Client: The target is a DUF3310 domain-containing protein: MEKEDDSSPIDPKHYSQWKIEPITFIMENDLGFCEGNIIKYIMRWQMKNGITDLKKARQYIDFIIKKEEEQG

The starting binder is a nanobody: QVQLVESGGGLVQAGGSLRLSCAASGYTRSIHGTGWYRQAPGKERELVAGIMSVGSSTYYADSVKGRFTISRDNAKNTVYLQMNSLKPEDTAVYYCAAESLTESLDDYWGQGTQVTVSS

Predicted complex (target, then binder):
Amino acid sequence: MEKEDDSSPIDPKHYSQWKIEPITFIMENDLGFCEGNIIKYIMRWQMKNGITDLKKARQYIDFIIKKEEEQG
Amino acid sequence: QVQLVESGGGLVQAGGSLRLSCAASGYTRSIHGTGWYRQAPGKERELVAGIMSVGSSTYYADSVKGRFTISRDNAKNTVYLQMNSLKPEDTAVYYCAAESLTESLDDYWGQGTQVTVSS
């Protein structure tokens, strides 16, 4: 058995529902941890958890705002 | 499917140190970021620190900046939180959570580890 290369998507049956994959947008623009989570929950809410995911996105926005207000 | 297991919690005196570990297993190549969160009794869960699995991006809450350090060991699929200069207000259950930024955009949570800082 050969070692699996975990840096490569070896499973070609993956089907993308995204014209631009969220990971591509997030990584190509070097978005931070909170910003990446905001994008994630904004992109998935209609297909997964609805309003709960919108609230999660808002929570990450609030984390950024709180950090910036405390520094500023 | 991804499973996360936290470890390293415990009881420590104020001013002391602990190192938490978040070990991931399963489809770990789907993990693109990991965060440490904490929840004290009667309070909302708050993000303490976050790290992306690629690049150099990290996040720290102001309340822990300079005292806590998040790091990752990709060979072990483990994310660490080094907690120094601990204070009684750091007492909480600490959770790790991992995010996938592709396909179904799943998130995974550990069950938590208790950290208690005595004065």
């Amino acid at each position: 058995m050969e070692k699996e290369d975990d840096s490569s998507p070896i499973d070609p049956k993956h089907y993308s529902q995204w014209k631009i994959e969220p990971i591509t947008f997030i990584m190509e623009n070097d978005l931070g941890f909170c910003e990446g989570n905001i994008i994630k929950y904004i992109m998935r809410w209609q297909m997964k958890n609805g309003i709960t995911d919108l609230k999660k996105a808002r929570q990450y926005i609030d984390f950024i705002i709180k950090k910036e207000e405390e520094q500023g | 499917q991804v499973q996360l297991v936290e470890s390293g919690g415990g009881l420590v005196q104020a001013g002391g140190s602990l190192r938490l570990s978040c070990a991931a297993s399963g489809y770990t190549r789907s993990i693109h970021g990991t965060g440490w969160y904490r929840q004290a009794p009667g309070k909302e869960r708050e993000l303490v620190a976050g790290i992306m699995s690629v690049g150099s991006s990290t996040y720290y809450a102001d309340s822990v900046k300079g005292r806590f350090t998040i790091s990752r060991d990709n060979a072990k699929n483990t994310v660490y939180l080094q907690m120094n200069s601990l204070k009684p207000e750091d007492t909480a259950v600490y959770y790790c959570a991992a995010e996938s930024l592709t396909e179904s955009l799943d998130d995974y949570w550990g069950q938590g580890t208790q950290v208690t800082v005595s004065s």

Where do they meet?

Consultant: On a mostly helical site. The binder's framework and CDR2 cover target Phe33 and Phe63, while CDR3 runs from target Ile23 to the basic Lys40, Arg44 and Lys48. Numbering is sequential along each chain, not an antibody scheme. Every structure and binding effect here is predicted by computation, not measured.

Client: With that as the template, how does the mutant Y59L with L101M fare?

Consultant: It ranks lower. In CDR2, Leu59 gains target Phe33 and Phe63 but leaves Lys67; in CDR3, Met101 adds target Gly36 and Asn37. Losses elsewhere, including binder Asp107's salt bridge to target Lys56, may outweigh that packing.

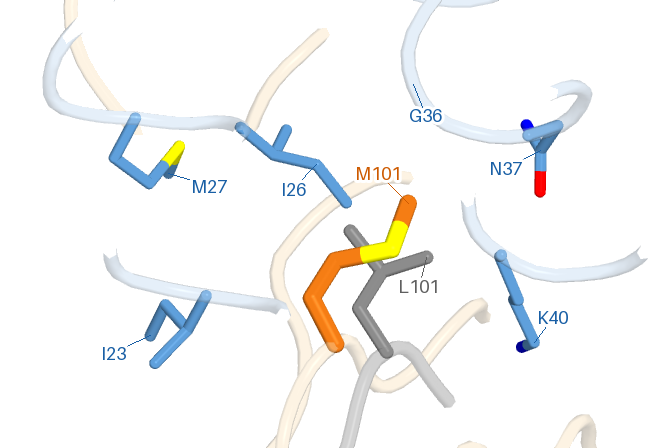
L101M beside target Ile23, Gly36 and Asn37, with the old side chain gray, the new one orange and target residues blue. These views use one predicted model apiece and draw its polar contacts as dashes; some don't hold up in repeat predictions, and the text doesn't count them.

Client: And Y59L with E99F?

Consultant: This ranks higher and becomes the template. Leu59 adds target Phe33 and Phe63 while keeping Cys34 and Lys67. In CDR3, Glu99 touched only target Asn37; Phe99 also reaches Phe33 and Lys40. Better cover of the aromatic patch probably helps, though neither replacement is isolated.

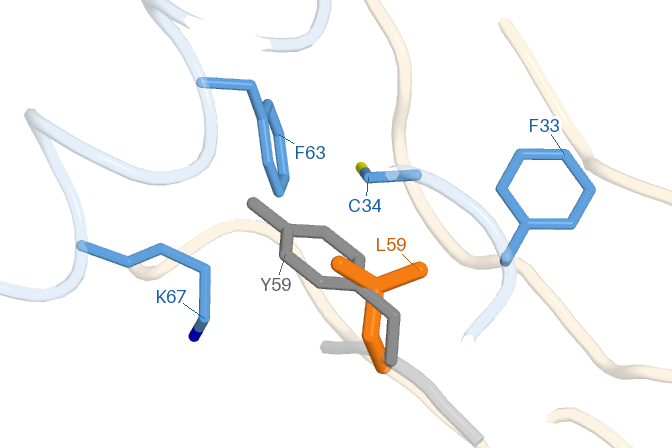
Y59L among target Phe33, Cys34, Phe63 and Lys67.

Client: What about V54T with F99E?

Consultant: It ranks far lower. CDR2 position 54 only grazes target Met27 either way. Glu99 gains a salt bridge to target Lys40 but gives up Phe33, apparently a poor trade in this mutant.

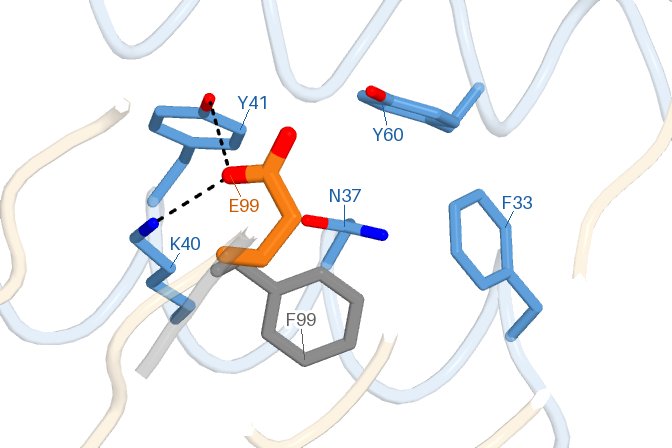
F99E near target Phe33, Asn37 and Lys40.

Client: L59F, F99D and S104T together?

Consultant: They rank far lower, with no reliable binding arrangement predicted. In the template, Leu59 and Phe99 cover target Phe33, and Ser104's backbone hydrogen-bonds to target Lys48. Which replacement does the damage is unclear.

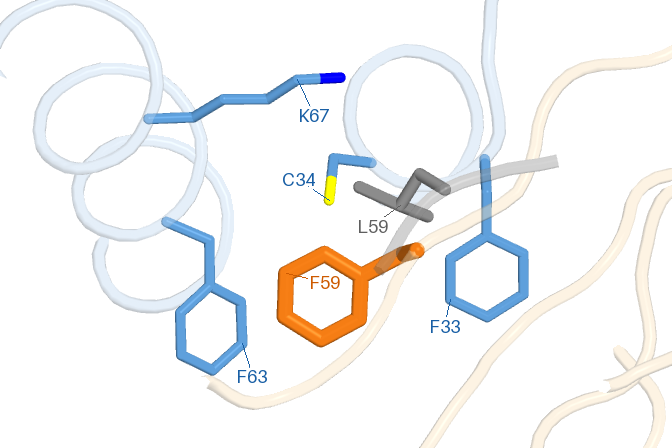
L59F with target Phe33, Phe63 and Lys67.

Client: How about G33A with T102S?

Consultant: The pair ranks higher and is carried forward. In CDR1, Ala33's methyl rests against target Phe33, which glycine hardly reached, plausibly filling a gap. Ser102 keeps threonine's contact with target Ile23, and the nearby CDR3 backbone gains hydrogen bonds to target Lys40 and Glu21. Either replacement could be responsible.

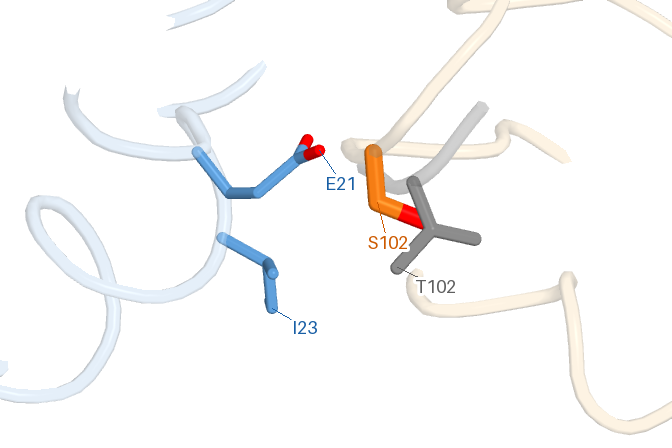
T102S beside target Glu21 and Ile23.

Client: What do I51L and D107P do?

Consultant: The mutant ranks far lower and cannot be placed with confidence. CDR2's Ile51 only skims target Phe33, whereas CDR3's Asp107 forms salt bridges with target Lys40, Arg44 and Lys56. Proline removes that charge and constrains the backbone, making it the likelier cause.

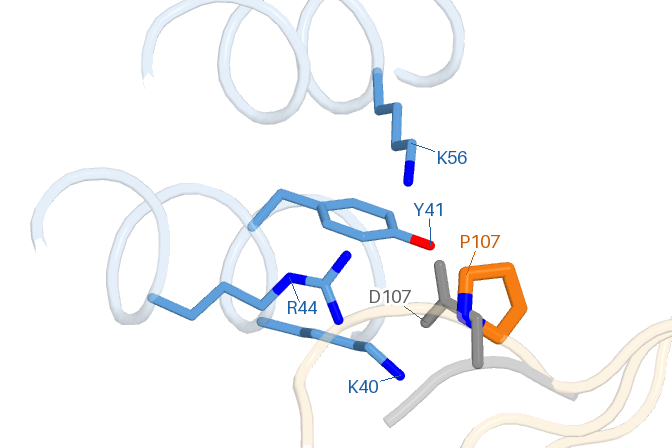
D107P laid onto the template's pose, near target Lys40, Tyr41, Arg44 and Lys56.

Client: And G35V with I51K?

Consultant: Far lower too, without a dependable model of the complex. Binder Gly35, in CDR1, and Ile51 both sit at the edge of target Phe33. Added bulk or charge might disturb the nanobody's own packing there.

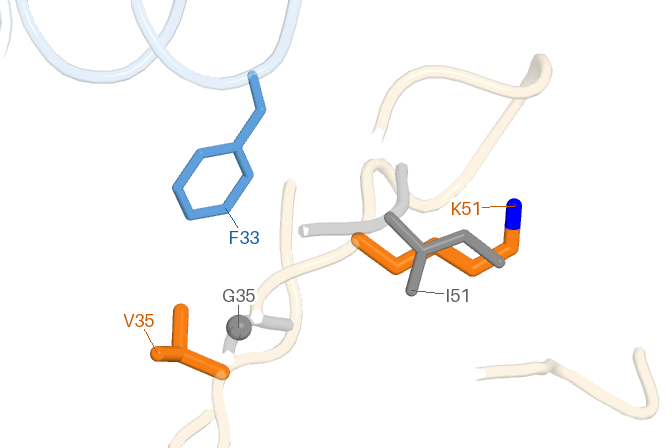
G35V and I51K around target Phe33.

Client: What happens with H32K, G50Y and F99L?

Consultant: That combination ranks far lower. In the template, His32 meets target Ile23, Gly50 lies just off target Phe33, and Phe99 leans on that ring. Tyrosine might crowd the patch, but the new contacts are too uncertain to tell.

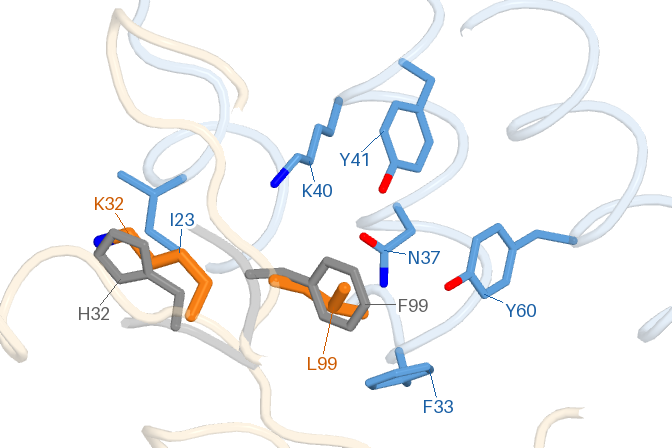
F99L and H32K laid onto the template's pose, near target Ile23, Phe33 and Asn37.

Client: G35F with L105W?

Consultant: Again the ranking is far lower, and no trustworthy placement emerges. CDR3's Leu105 nestles among target Trp18, Pro22, Lys40 and Arg44. A large ring may not fit there, or in place of binder Gly35.

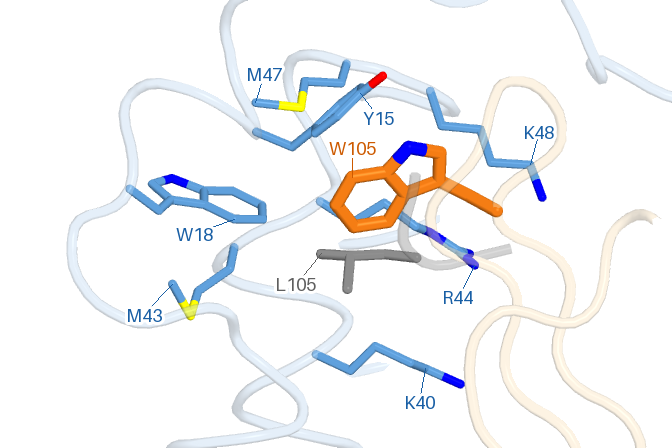
L105W among target Trp18, Lys40, Met43 and Arg44.

Client: How does G50P with L101A compare?

Consultant: It ranks lower. Pro50 reaches target Phe33 better than glycine did. Ala101 keeps the backbone hydrogen bond to target Ile23 and touches Pro22, but loses Ile26 and Lys40. The shorter side chain may cost packing, or proline may strain CDR2.

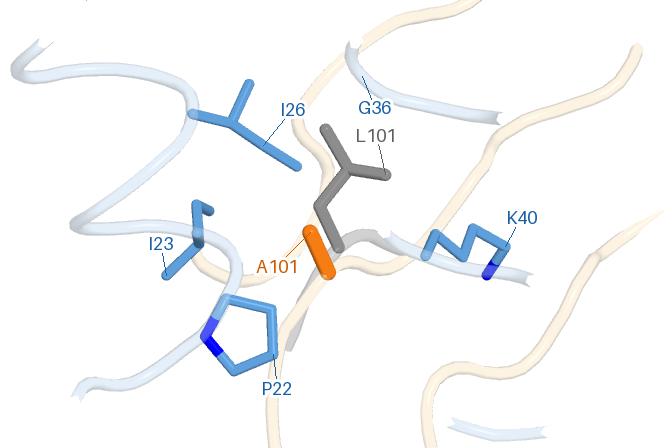
L101A near target Pro22, Ile23, Ile26 and Lys40.

Client: What about A33G, F99E and S104D?

Consultant: This mutant ranks far lower, and the binder shifts. Gly33 and Glu99 both let go of target Phe33, although the glutamate hydrogen-bonds to target Asn37. Asp104 loses the backbone bond to target Lys48. Uncovering the aromatic patch may contribute to the shift.

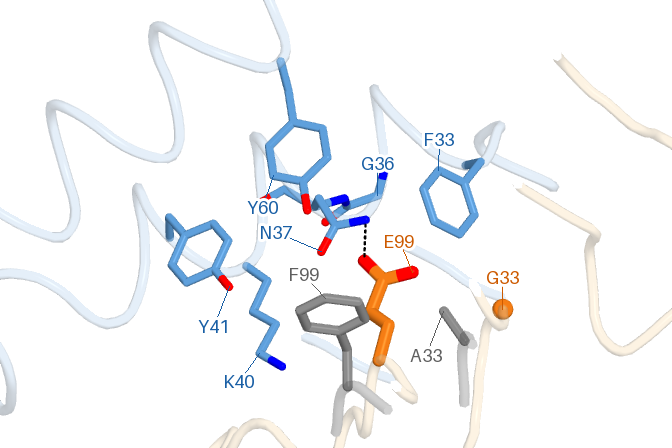
F99E and A33G near target Phe33, Asn37 and Lys40.

Client: And S104D, L105R and D106G, all in CDR3?

Consultant: They rank far lower. Their backbone hydrogen bonds survive, but Arg105 loses leucine's contacts with target Trp18 and Pro22, and Gly106 loses the salt bridge to target Lys48. Arginine also brings positive charge to an already basic patch, which is probably unfavorable.

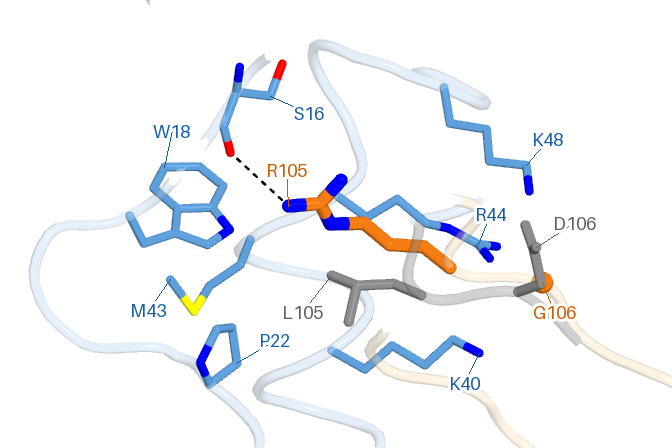
L105R and D106G near target Trp18, Pro22, Arg44 and Lys48.

Client: S100D with L101M?

Consultant: The ranking is about unchanged, so the template stays. Asp100 keeps serine's backbone bond to target Lys40. Met101 still holds target Ile23 and swaps Ile26 and Lys40 for Gly36 and Asn37, seemingly an even exchange.

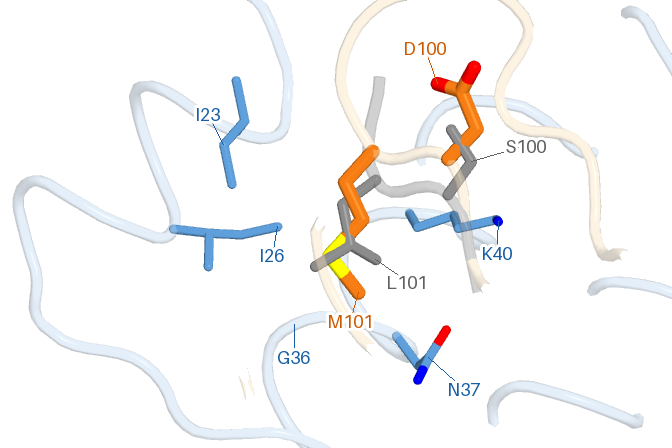
L101M and S100D beside target Ile23, Gly36, Asn37 and Lys40.

Client: What comes of G50A with L59E?

Consultant: It ranks about level and is not kept. Glu59 gives up leucine's contact with target Phe33 but forms a salt bridge to Lys67, while binder Ala50 now meets that ring. The changes may offset each other.

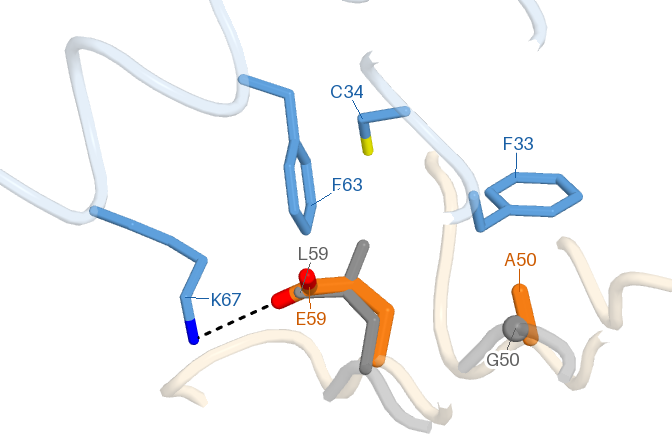
L59E and G50A with target Phe33, Phe63 and Lys67.

Client: How about R29S, I51L and L101M?

Consultant: This ranks higher, and all three enter the template. Met101 keeps target Ile23 and Ile26, leaves Lys40, and adds Gly36 and Asn37. CDR1 position 29 has no lasting target contact before or after, and position 51 still just brushes target Phe33. Since methionine brought no gain in earlier combinations, the contacts don't fully explain this one.

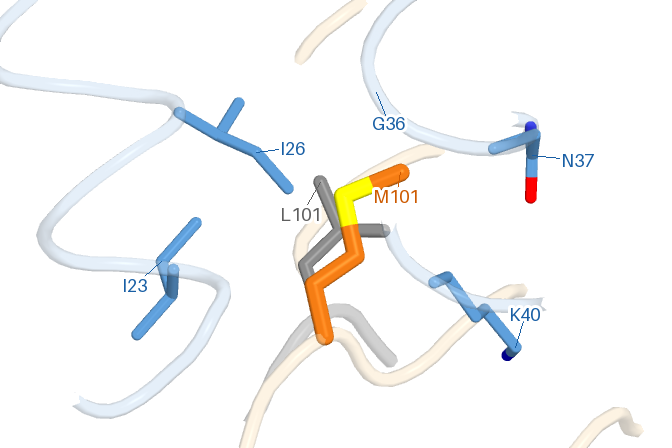
L101M among target Ile23, Ile26, Gly36 and Asn37.

Client: And F99E with S104G?

Consultant: It ranks about the same, leaving the template in place. Glu99 loses target Phe33 but gains a salt bridge to Lys40 and a hydrogen bond to Tyr41; Gly104 retains the backbone bond to target Lys48. Those polar contacts may compensate here, so glutamate's cost seems to depend on its neighbors.

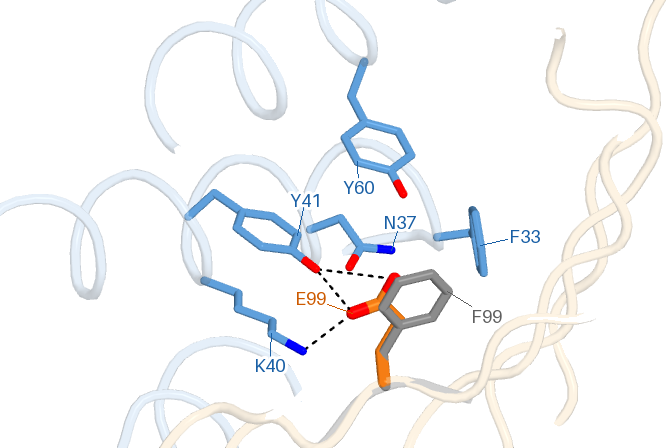
F99E near target Phe33, Lys40 and Tyr41.

Client: What about L105Y with D107N?

Consultant: The pair ranks far lower. Tyr105 keeps much of leucine's packing but meets target Trp18 through a hydrogen bond instead. Asn107 makes hydrogen bonds, including new ones to target Glu2 and Asp6, yet forfeits the salt bridges to Lys40, Arg44 and Lys56. Lost charge is a plausible cause, though tyrosine's bulk may share the blame.

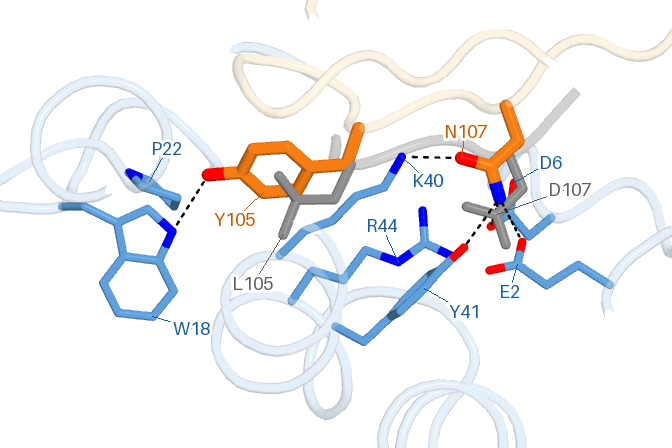
L105Y and D107N near target Glu2, Asp6, Trp18, Lys40 and Arg44.

Client: Which design is best overall?

Consultant: The one carrying R29S, G33A, I51L, Y59L, E99F, L101M and T102S. It ranks far higher than the start, with a confidently predicted interface: QVQLVESGGGLVQAGGSLRLSCAASGYTSSIHATGWYRQAPGKERELVAGLMSVGSSTLYADSVKGRFTISRDNAKNTVYLQMNSLKPEDTAVYYCAAFSMSESLDDYWGQGTQVTVSS

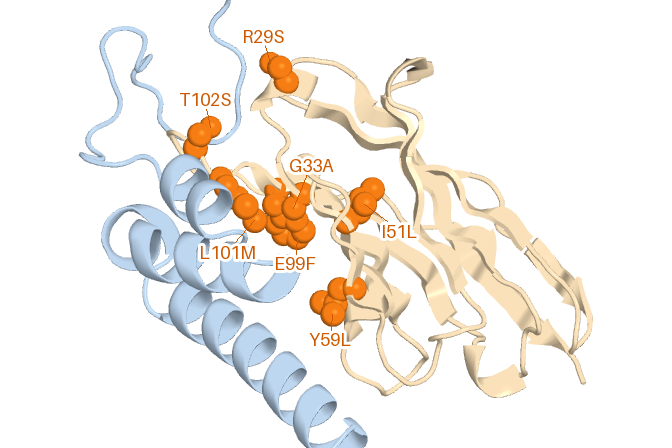
The whole final complex, with the target pale blue, the binder pale orange and side chains that differ from the start as orange spheres.

Client: So what does this target want from a binder?

Consultant: The predictions favor nonpolar cover over target Phe33 and Phe63, supplied by binder Ala33, Leu47, Met52, Leu59 and Phe99. Glutamate can be tolerated at 59 or 99 when it finds a target lysine, although most mutants with an acid at 99 rank far lower.

Along CDR3, they favor leucine or methionine at 101 against target Ile23 and Ile26, leucine at 105 against target Trp18 and Pro22, and aspartates at 106 and 107 facing the basic patch, with the loop's backbone hydrogen bonds intact.

They disfavor combinations that put bulky residues at binder positions 35, 50 or 105, shorten 101 to alanine, or remove the charge at 106 or 107. Because the replacements all come in groups, each single-position preference remains an inference.